Biochemist: The target is an FABP family protein from Actinomycetota, with this sequence: MAFEKCSPELIMKRLEGVWHGQGGGSYPEIGEFDFLENIEFKRSPKGFMRYSQSTTSLQGSPMHQELGYMRVDEHSGSLELLIVQPTGIAEVLVGEVMRDGEDFRFELNSNAVATSPSAKEVTRTGRYYYLENGALSYQLHMEAVGEEYQLHLEASLVRSEGN
The starting binder is a nanobody, numbered sequentially along the chain shown: QVKLEESGGGLVQAGRSLRLSCAASEHLDDYDFSGWFRQAPGKERESVAVIGTTPSDTSYADSVKGRFTISRDNAKKTLYLQMNSLKPEDTAVYYCAAIDPWEKGGASWGQGTQVTVSS

Structure prediction before any mutation:
């Protein structure tokens, strides 16, 4: 079995809806942490898809949220994901959609990262998504000035609509 | 960057209590977590107690459960650690931290306060 490039529109259809799951990360100074996550992809009438995300602690305390849009780059046939974070970071992520049967992979890398003057400086991000066996999982990678590009967070989610 | 300053450490006899305070330059409930960590000589820094944005969202290292209590006063921008039934094994430098796992860097740290528990 091998992953091959496919139309980005296929993943847009598969992502639509509400997803819920758990994630976490490990930081050298603070150790391991966990969170619960909700992601919604909502198709707009004009064909792009709204992205919203929120996390809580395992006990339900609010943590992170972010908003964005997913769209297709008509010139290259690539998938784009534009995200803003309350930490003062904006990302423009680009990648190809790869398919193997009913499994999908889309590894998005920052084409650009902008930071507000008060934010910690982040220069590069990557969001690597896998849709397999009805589960949406991802790894978030980051690079800051003076630090190496490295894994920051990961999560695994399932669709929360329907039984 | 939030500035954090610990106080309340010192030398104390085993079985007694201490209360640590951490004064912050910002409201700590704006961070996903805030907490206390400790480092004994020759050992790695370890988590002691962590509190989330909701005051009841607390977690503790197994070695301190039932003896230590973390709390936060948001109006005073202060984090507390009540340390009861102290043991010589609790001897360490205690650090206050404000933590946002989603933000690059993850944590801001204080300078630490020494706690020494004599037998």
């Amino acid at each position: 079995m091998a992953f091959e490039k496919c139309s980005p529109e296929l993943i847009m259809k598969r992502l639509e809806g509400v997803w819920h799951g758990q994630g976490g990360g490990s930081y050298p100074e603070i150790g391991e942490f966990d969170f619960l996550e909700n992601i919604e992809f909502k198709r707009s009438p004009k064909g792009f898809m709204r992205y919203s995300q929120s996390t809580t602690s395992l006990q339900g305390s609010p943590m992170h949220q972010e908003l964005g849009y997913m769209r297709v780059d008509e010139h290259s046939g690539s998938l784009e994901l534009l995200i803003v974070q309350p930490t003062g970071i904006a990302e423009v992520l680009v990648g190809e959609v790869m398919r193997d049967g009913e499994d999908f992979r889309f590894e998005l890398n920052s084409n650009a990262v902008a930071t507000s003057p008060s934010a910690k400086e982040v220069t590069r991000t990557g969001r690597y998504y896998y849709l397999e066996n009805g589960a949406l999982s991802y790894q978030l990678h980051m690079e800051a000035v003076g630090e190496e590009y490295q894994l920051h967070l990961e999560a695994s989610l399932v669709r929360s609509e329907g039984n | 960057q939030v500035k954090l300053e610990e106080s309340g450490g010192g030398l104390v006899q085993a079985g007694r209590s201490l209360r640590l305070s951490c004064a912050a330059s910002e409201h700590l409930d704006d961070y996903d977590f805030s907490g206390w960590f400790r480092q004994a000589p020759g050992k790695e820094r370890e988590s002691v107690a962590v509190i989330g944005t909701t005051p009841s969202d607390t977690s503790y290292a197994d070695s301190v459960k039932g003896r230590f209590t973390i709390s936060r006063d948001n109006a005073k921008k202060t984090l507390y650690l009540q340390m009861n039934s102290l043991k010589p094994e609790d001897t360490a430098v205690y650090y206050c931290a404000a933590i946002d796992p989603w933000e690059k860097g993850g944590a801001s740290w204080g300078q630490g306060t020494q706690v020494t528990v004599s037998s």
Everything we say about binding here rests on computed models of the complex and how favorable their interfaces look, not on measurements. First round: P101V, in CDR3. In the starting design, Pro101 packs on the target's Phe33 and Met63, and its backbone hydrogen-bonds to His152. How does P101V look for binding?

Structural biologist: Promising: predicted binding improves, so Val101 joins the reference. Its backbone now bonds to the target's Tyr27 as well as His152, and its side chain still packs on Phe33, though no longer on Met63. A likely reason is that valine stays greasy while lifting proline's restriction on the backbone.

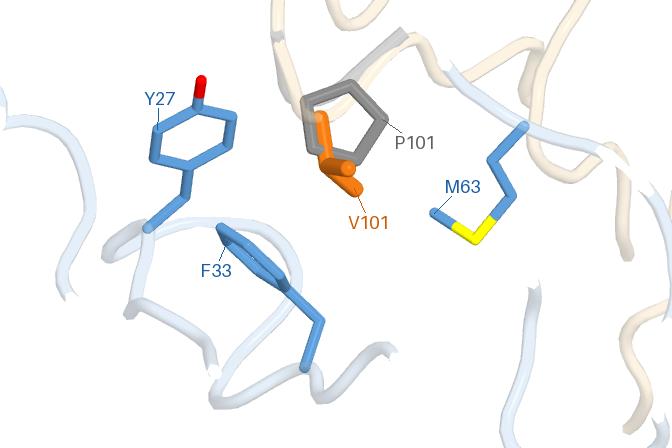
Close-up of P101V, with the old side chain in gray, the new one in orange and the target's Tyr27, Phe33 and Met63 in blue. Here and below, any dashes link polar atoms that lie close in one sampled model; the text counts only contacts that most of the models share.

Biochemist: Next, G52Y in CDR2. Gly52 has no steady contact with the target. Does the G52Y variant retain less affinity for the target than the reference?

Structural biologist: No, it is predicted to retain the same, and the reference stays as it was. Tyr52 packs on the target's Ser57, but elsewhere the binder's Phe33 loses its packing on Met63 and Asp57 loses a hydrogen bond to Gln59. Those losses may offset the new contact.

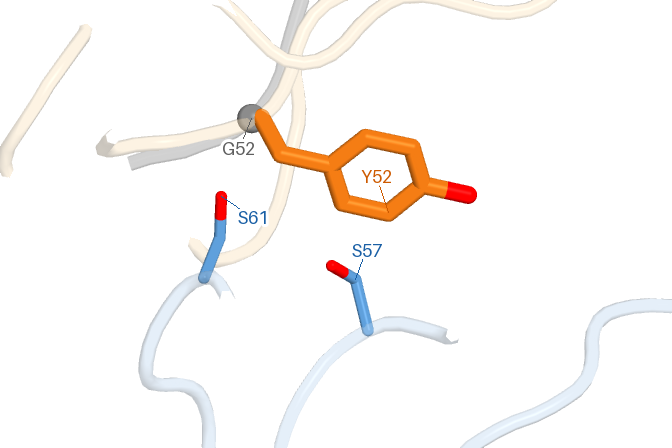
Close-up of G52Y beside the target's Ser57 and Ser61.

Biochemist: The third round pairs two mutations, D32L in CDR1 and G106R in CDR3. Asp32 packs on the target's Met63, while Gly106 only grazes Lys120. Does the pair cost us anything in binding to the target?

Structural biologist: Yes, a great deal of predicted binding is lost, and the pair is dropped. The model gives no reliable placement for either new side chain, so there are no contacts to interpret. Putting a positive arginine near the target's positive Lys120 may hurt, but the round can't separate the two mutations.

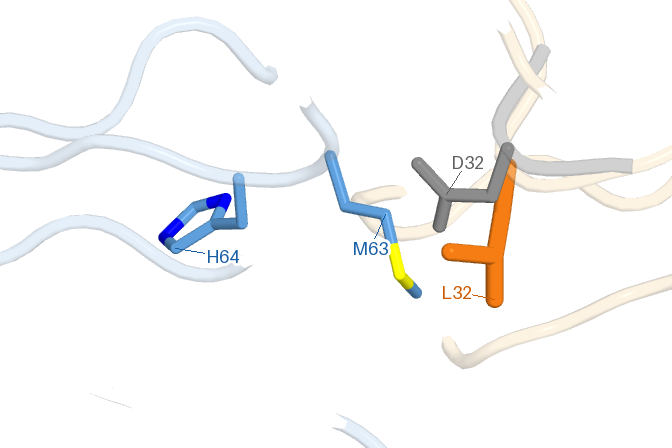
Close-up of D32L, laid onto the earlier design's pose, with the target's Met63 and His64.

Biochemist: Now T54N, in CDR2. Thr54 hydrogen-bonds to the target's Ser61 through its side chain. Judge the T54N variant: does binding to the target drop?

Structural biologist: No, it holds steady in the prediction, and Thr54 stays in the reference. Asn54 still bonds to Ser61, but through its backbone. Keeping a link to the same serine may be why little changes.

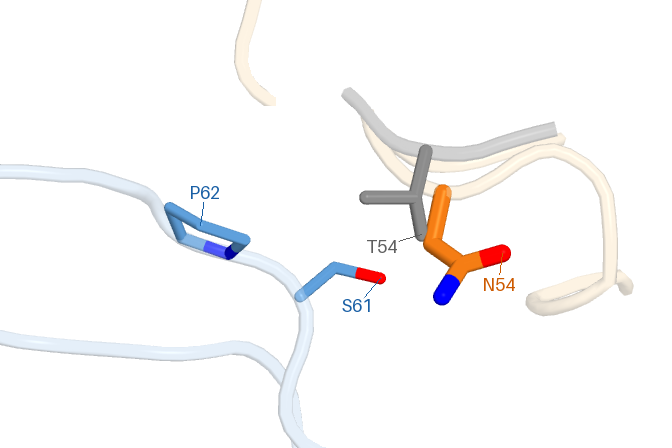
Close-up of T54N near the target's Ser61 and Pro62.

Biochemist: On to CDR3 and E103I. In the reference, Glu103 forms a salt bridge with the target's Lys120 and packs on it, and its backbone bonds to Tyr27. Tell me what E103I does to affinity for the target.

Structural biologist: Raises it, by prediction, so Ile103 is carried forward. The salt bridge goes, but the backbone bond to Tyr27 stays, and the isoleucine packs on the target's Thr87, Lys120, Val122 and Met142. Greasy contact across that patch probably outweighs the lost charge pair.

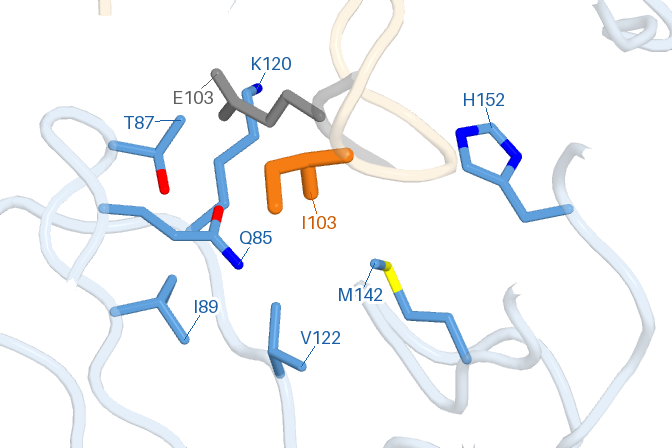
Close-up of E103I among the target's Gln85, Thr87, Ile89, Lys120, Val122, Met142 and His152.

Biochemist: Next door is K104P. Lys104 packs on the target's Gln150 and His152, with a backbone bond to His152. Could K104P give the binder a tighter hold on the target?

Structural biologist: No, the predicted hold stays similar, and Lys104 remains. Pro104 packs on Met142, Glu147 and His152 but loses the backbone bond, as might be expected of a residue with no backbone N-H. The new packing may make up for that.

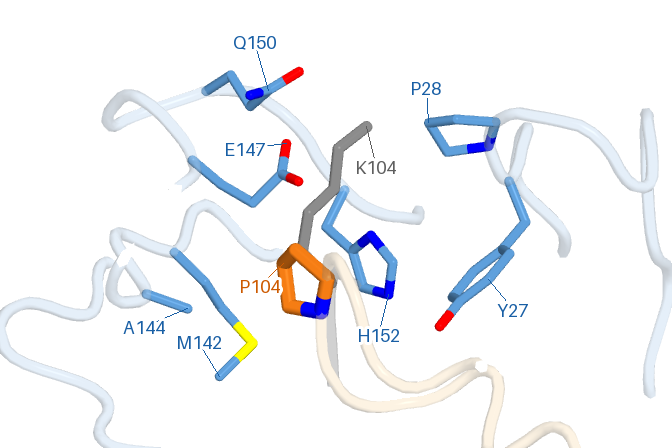
Close-up of K104P with the target's Tyr27, Pro28, Met142, Ala144, Glu147, Gln150 and His152.

Biochemist: Let's return to T54N, this time with Val101 and Ile103 both in the reference. Thr54's side chain still bonds to the target's Ser61. How does T54N look for binding?

Structural biologist: Unremarkable, with predicted binding unchanged, so the reference stands. Asn54 packs on Ser61 and bonds to it through its backbone. Meanwhile the binder's Phe33 loses its packing on Ser57, and Val101 its bond to Tyr27. Again, one polar residue seems to stand in for another.

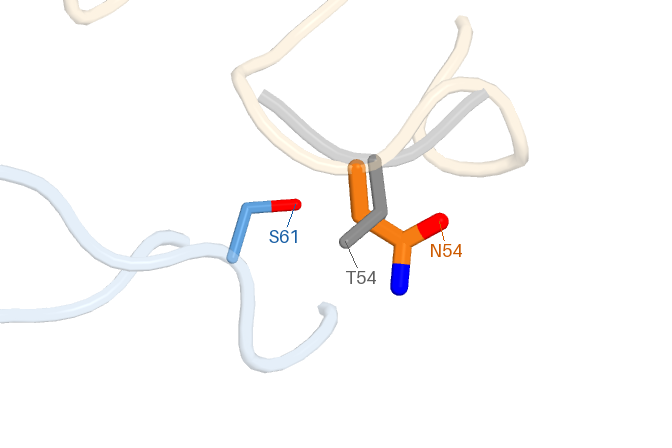
Close-up of T54N against the target's Ser61 in the updated reference.

Biochemist: Then I99F, in CDR3. Ile99 packs on the target's Ile30. Does the I99F variant retain less affinity for the target than the reference?

Structural biologist: No, it is expected to retain the same, and Ile99 is kept. Phe99 packs on both Tyr27 and Ile30, while Val101 swaps its backbone bond to Tyr27 for packing on Met63. Both side chains are greasy, which may be what this spot asks for.

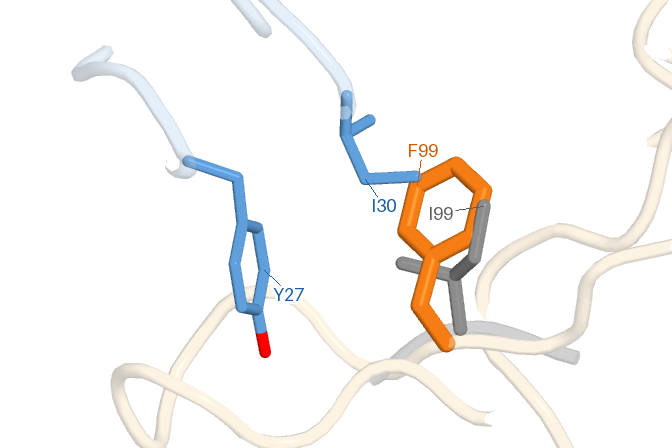
Close-up of I99F with the target's Tyr27 and Ile30.

Biochemist: G105K is next. Gly105 makes only slight contact with the target's Tyr27, Lys120 and Val145. Does G105K cost us anything in binding to the target?

Structural biologist: Yes, predicted binding is lost, and Gly105 stays. Lys105 gains a backbone bond to Tyr27, but Ile103 no longer packs on Val122 or Met142, and Thr53 comes off Pro62. A long, positive side chain near the target's Lys120 is a plausible culprit.

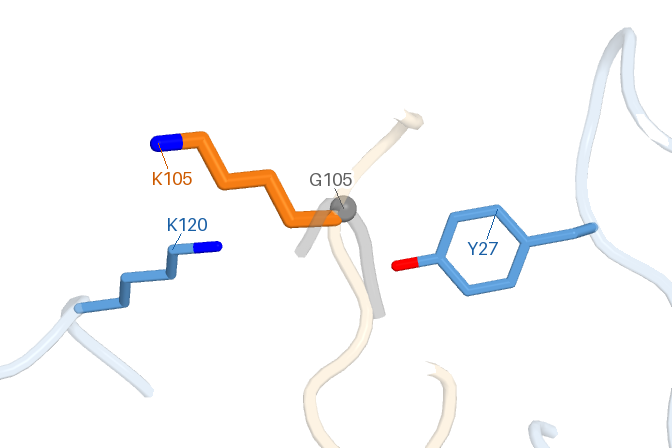
Close-up of G105K near the target's Tyr27 and Lys120.

Biochemist: Back to position 101 with V101T. Val101 packs on the target's Phe33, and its backbone bonds to Tyr27 and His152. Judge the V101T variant: does binding to the target drop?

Structural biologist: No, it holds steady by prediction, and Val101 remains. Thr101 packs on Phe33 and Met63 and keeps the His152 bond but not the one to Tyr27. Threonine is close to valine in size and shape, which probably explains the tolerance.

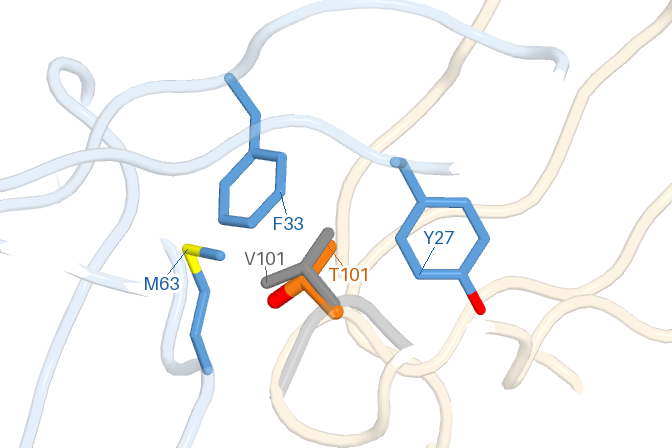
Close-up of V101T with the target's Tyr27, Phe33 and Met63.

Biochemist: Now G106S. Gly106 offers a backbone hydrogen bond to the target's Tyr27. Tell me what G106S does to affinity for the target.

Structural biologist: Leaves it unchanged, as far as the models show, and Gly106 is retained. Ser106 bonds to Tyr27 with its side chain and packs on Lys120, but Ile103 gives up its own packing on Lys120. Serine is small, so it may simply fit without much disturbance.

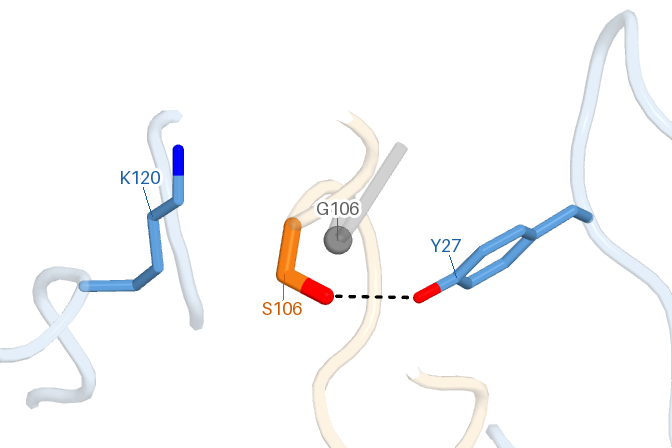
Close-up of G106S beside the target's Tyr27 and Lys120.

Biochemist: Another pair: D57A in CDR2 with G106Y in CDR3. Asp57 hydrogen-bonds to the target's Ser57 and Ser61 and packs on Gln59 and Ser61. Gly106 has its backbone bond to Tyr27. Could the pair give the binder a tighter hold on the target?

Structural biologist: No, a far looser hold is predicted, and neither mutation is kept. Ala57 scarcely meets those residues, and Thr54 loses its bond to Ser61. Tyr106 packs on Lys120 without the bond to Tyr27. Alanine's side chain can't hydrogen-bond, which may contribute, but the blame can't be divided.

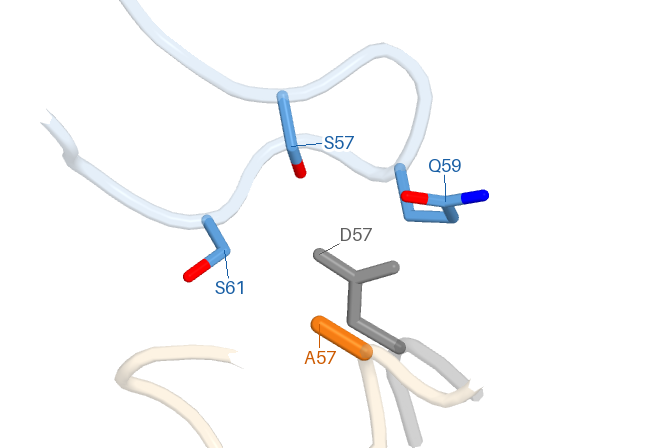
Close-up of D57A by the target's Ser57, Gln59 and Ser61.

Biochemist: The next pair is G52Y with A107V, the latter in CDR3. Gly52 still touches nothing steadily, and Ala107 packs on the target's Ile30. How does the pair look for binding?

Structural biologist: Promising: predicted binding improves, and both mutations enter the reference. Tyr52 packs on Ser57 and Ser61, and Val107 on Tyr27 and Ile30. The added greasy and aromatic surface probably helps. G52Y alone made no difference in an earlier reference, but A107V hasn't been tried alone, so the credit stays shared.

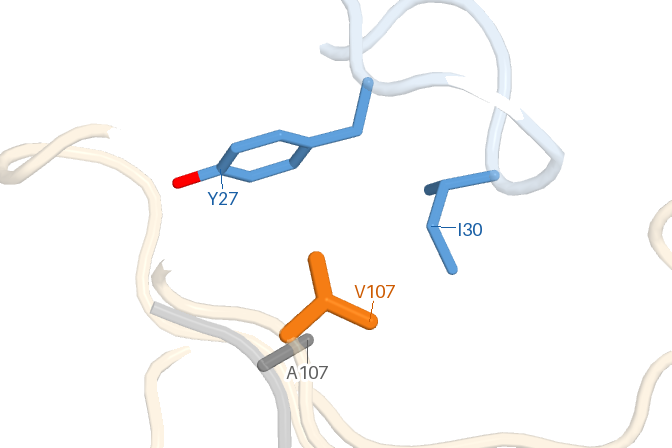
Close-up of A107V with the target's Tyr27 and Ile30.

Biochemist: W102L, in CDR3. Trp102 packs on the target's Phe35, His64, Leu140 and Leu153, its side chain bonds to His64 and Glu66, and its backbone to His152. Does the W102L variant retain less affinity for the target than the reference?

Structural biologist: Yes, it is predicted to retain far less, so Trp102 stays. Leu102 packs only on His64, and every hydrogen bond at this position is gone. Leucine is greasy, but it is smaller and can't bond through its side chain.

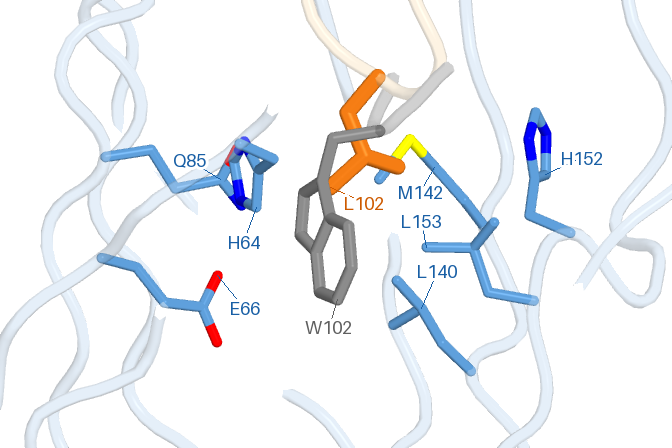
Close-up of W102L among the target's His64, Glu66, Gln85, Leu140, Met142, His152 and Leu153.

Biochemist: V101N, then. Val101 now packs on the target's Phe33 and Met63, with a backbone bond to His152. Does V101N cost us anything in binding to the target?

Structural biologist: Yes, a large loss is predicted, and Val101 is kept. The contacts don't explain it: Asn101 keeps all of those and adds a backbone bond to Tyr27. Perhaps its polar amide sits poorly against Phe33 and Met63, where threonine still offers a methyl group.

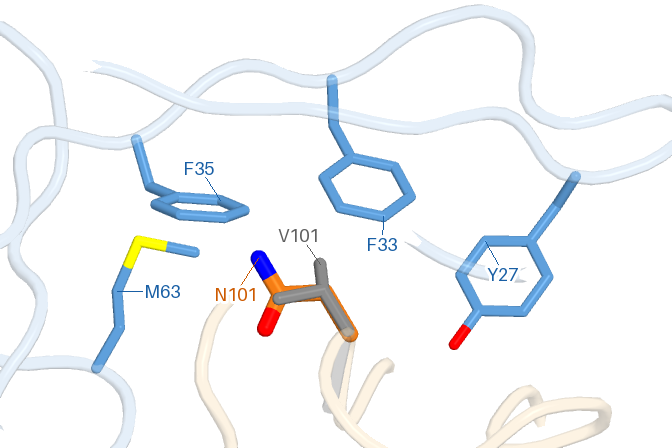
Close-up of V101N with the target's Tyr27, Phe33, Phe35 and Met63.

Biochemist: And W102N, with the same tryptophan contacts at stake. Judge the W102N variant: does binding to the target drop?

Structural biologist: Yes, it drops steeply in the prediction, and Trp102 remains. Asn102 bonds to and packs on His64, but the contacts with Phe35, Leu140, Leu153, Glu66 and His152 vanish. One polar bond probably can't replace a broad aromatic surface.

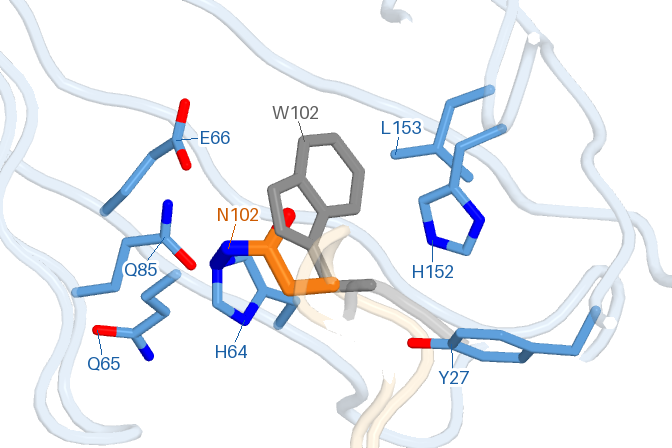
Close-up of W102N with the target's Tyr27, His64, Gln65, Glu66, Gln85, His152 and Leu153.

Biochemist: So which design finishes as the best?

Structural biologist: The reference carrying G52Y, P101V, E103I and A107V, predicted to bind far better than the start: QVKLEESGGGLVQAGRSLRLSCAASEHLDDYDFSGWFRQAPGKERESVAVIYTTPSDTSYADSVKGRFTISRDNAKKTLYLQMNSLKPEDTAVYYCAAIDVWIKGGVSWGQGTQVTVSS

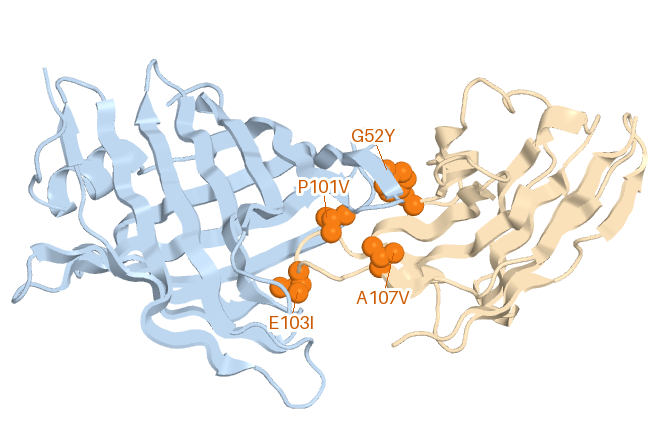
The whole final complex, with the target in pale blue, the binder in pale orange and the side chains that differ from the start as orange spheres.

Biochemist: What does this target want from a binder?

Structural biologist: Above all, the predictions favor a greasy CDR3 with a large aromatic at 102: both leucine and asparagine there lose heavily. Position 101 suits a compact, branched side chain, valine or threonine, and not asparagine. At 103, isoleucine is favored over glutamate, facing Thr87, Val122 and Met142. Position 99 accepts isoleucine or phenylalanine against Ile30.

Biochemist: And the rest?

Structural biologist: In CDR2, a polar residue at 54 suits Ser61, with threonine and asparagine equivalent. Asp57 is worth keeping for its bonds to Ser57 and Ser61, though its removal was tested only alongside G106Y. Tyr52 and Val107 look useful together, with their separate shares unknown. Avoid lysine at 105, near the target's Lys120. At 106, glycine or serine is safe; arginine and tyrosine appeared only in pairs that failed badly in prediction, so they are suspects, as is D32L. Lys104 can stay, though proline does about as well.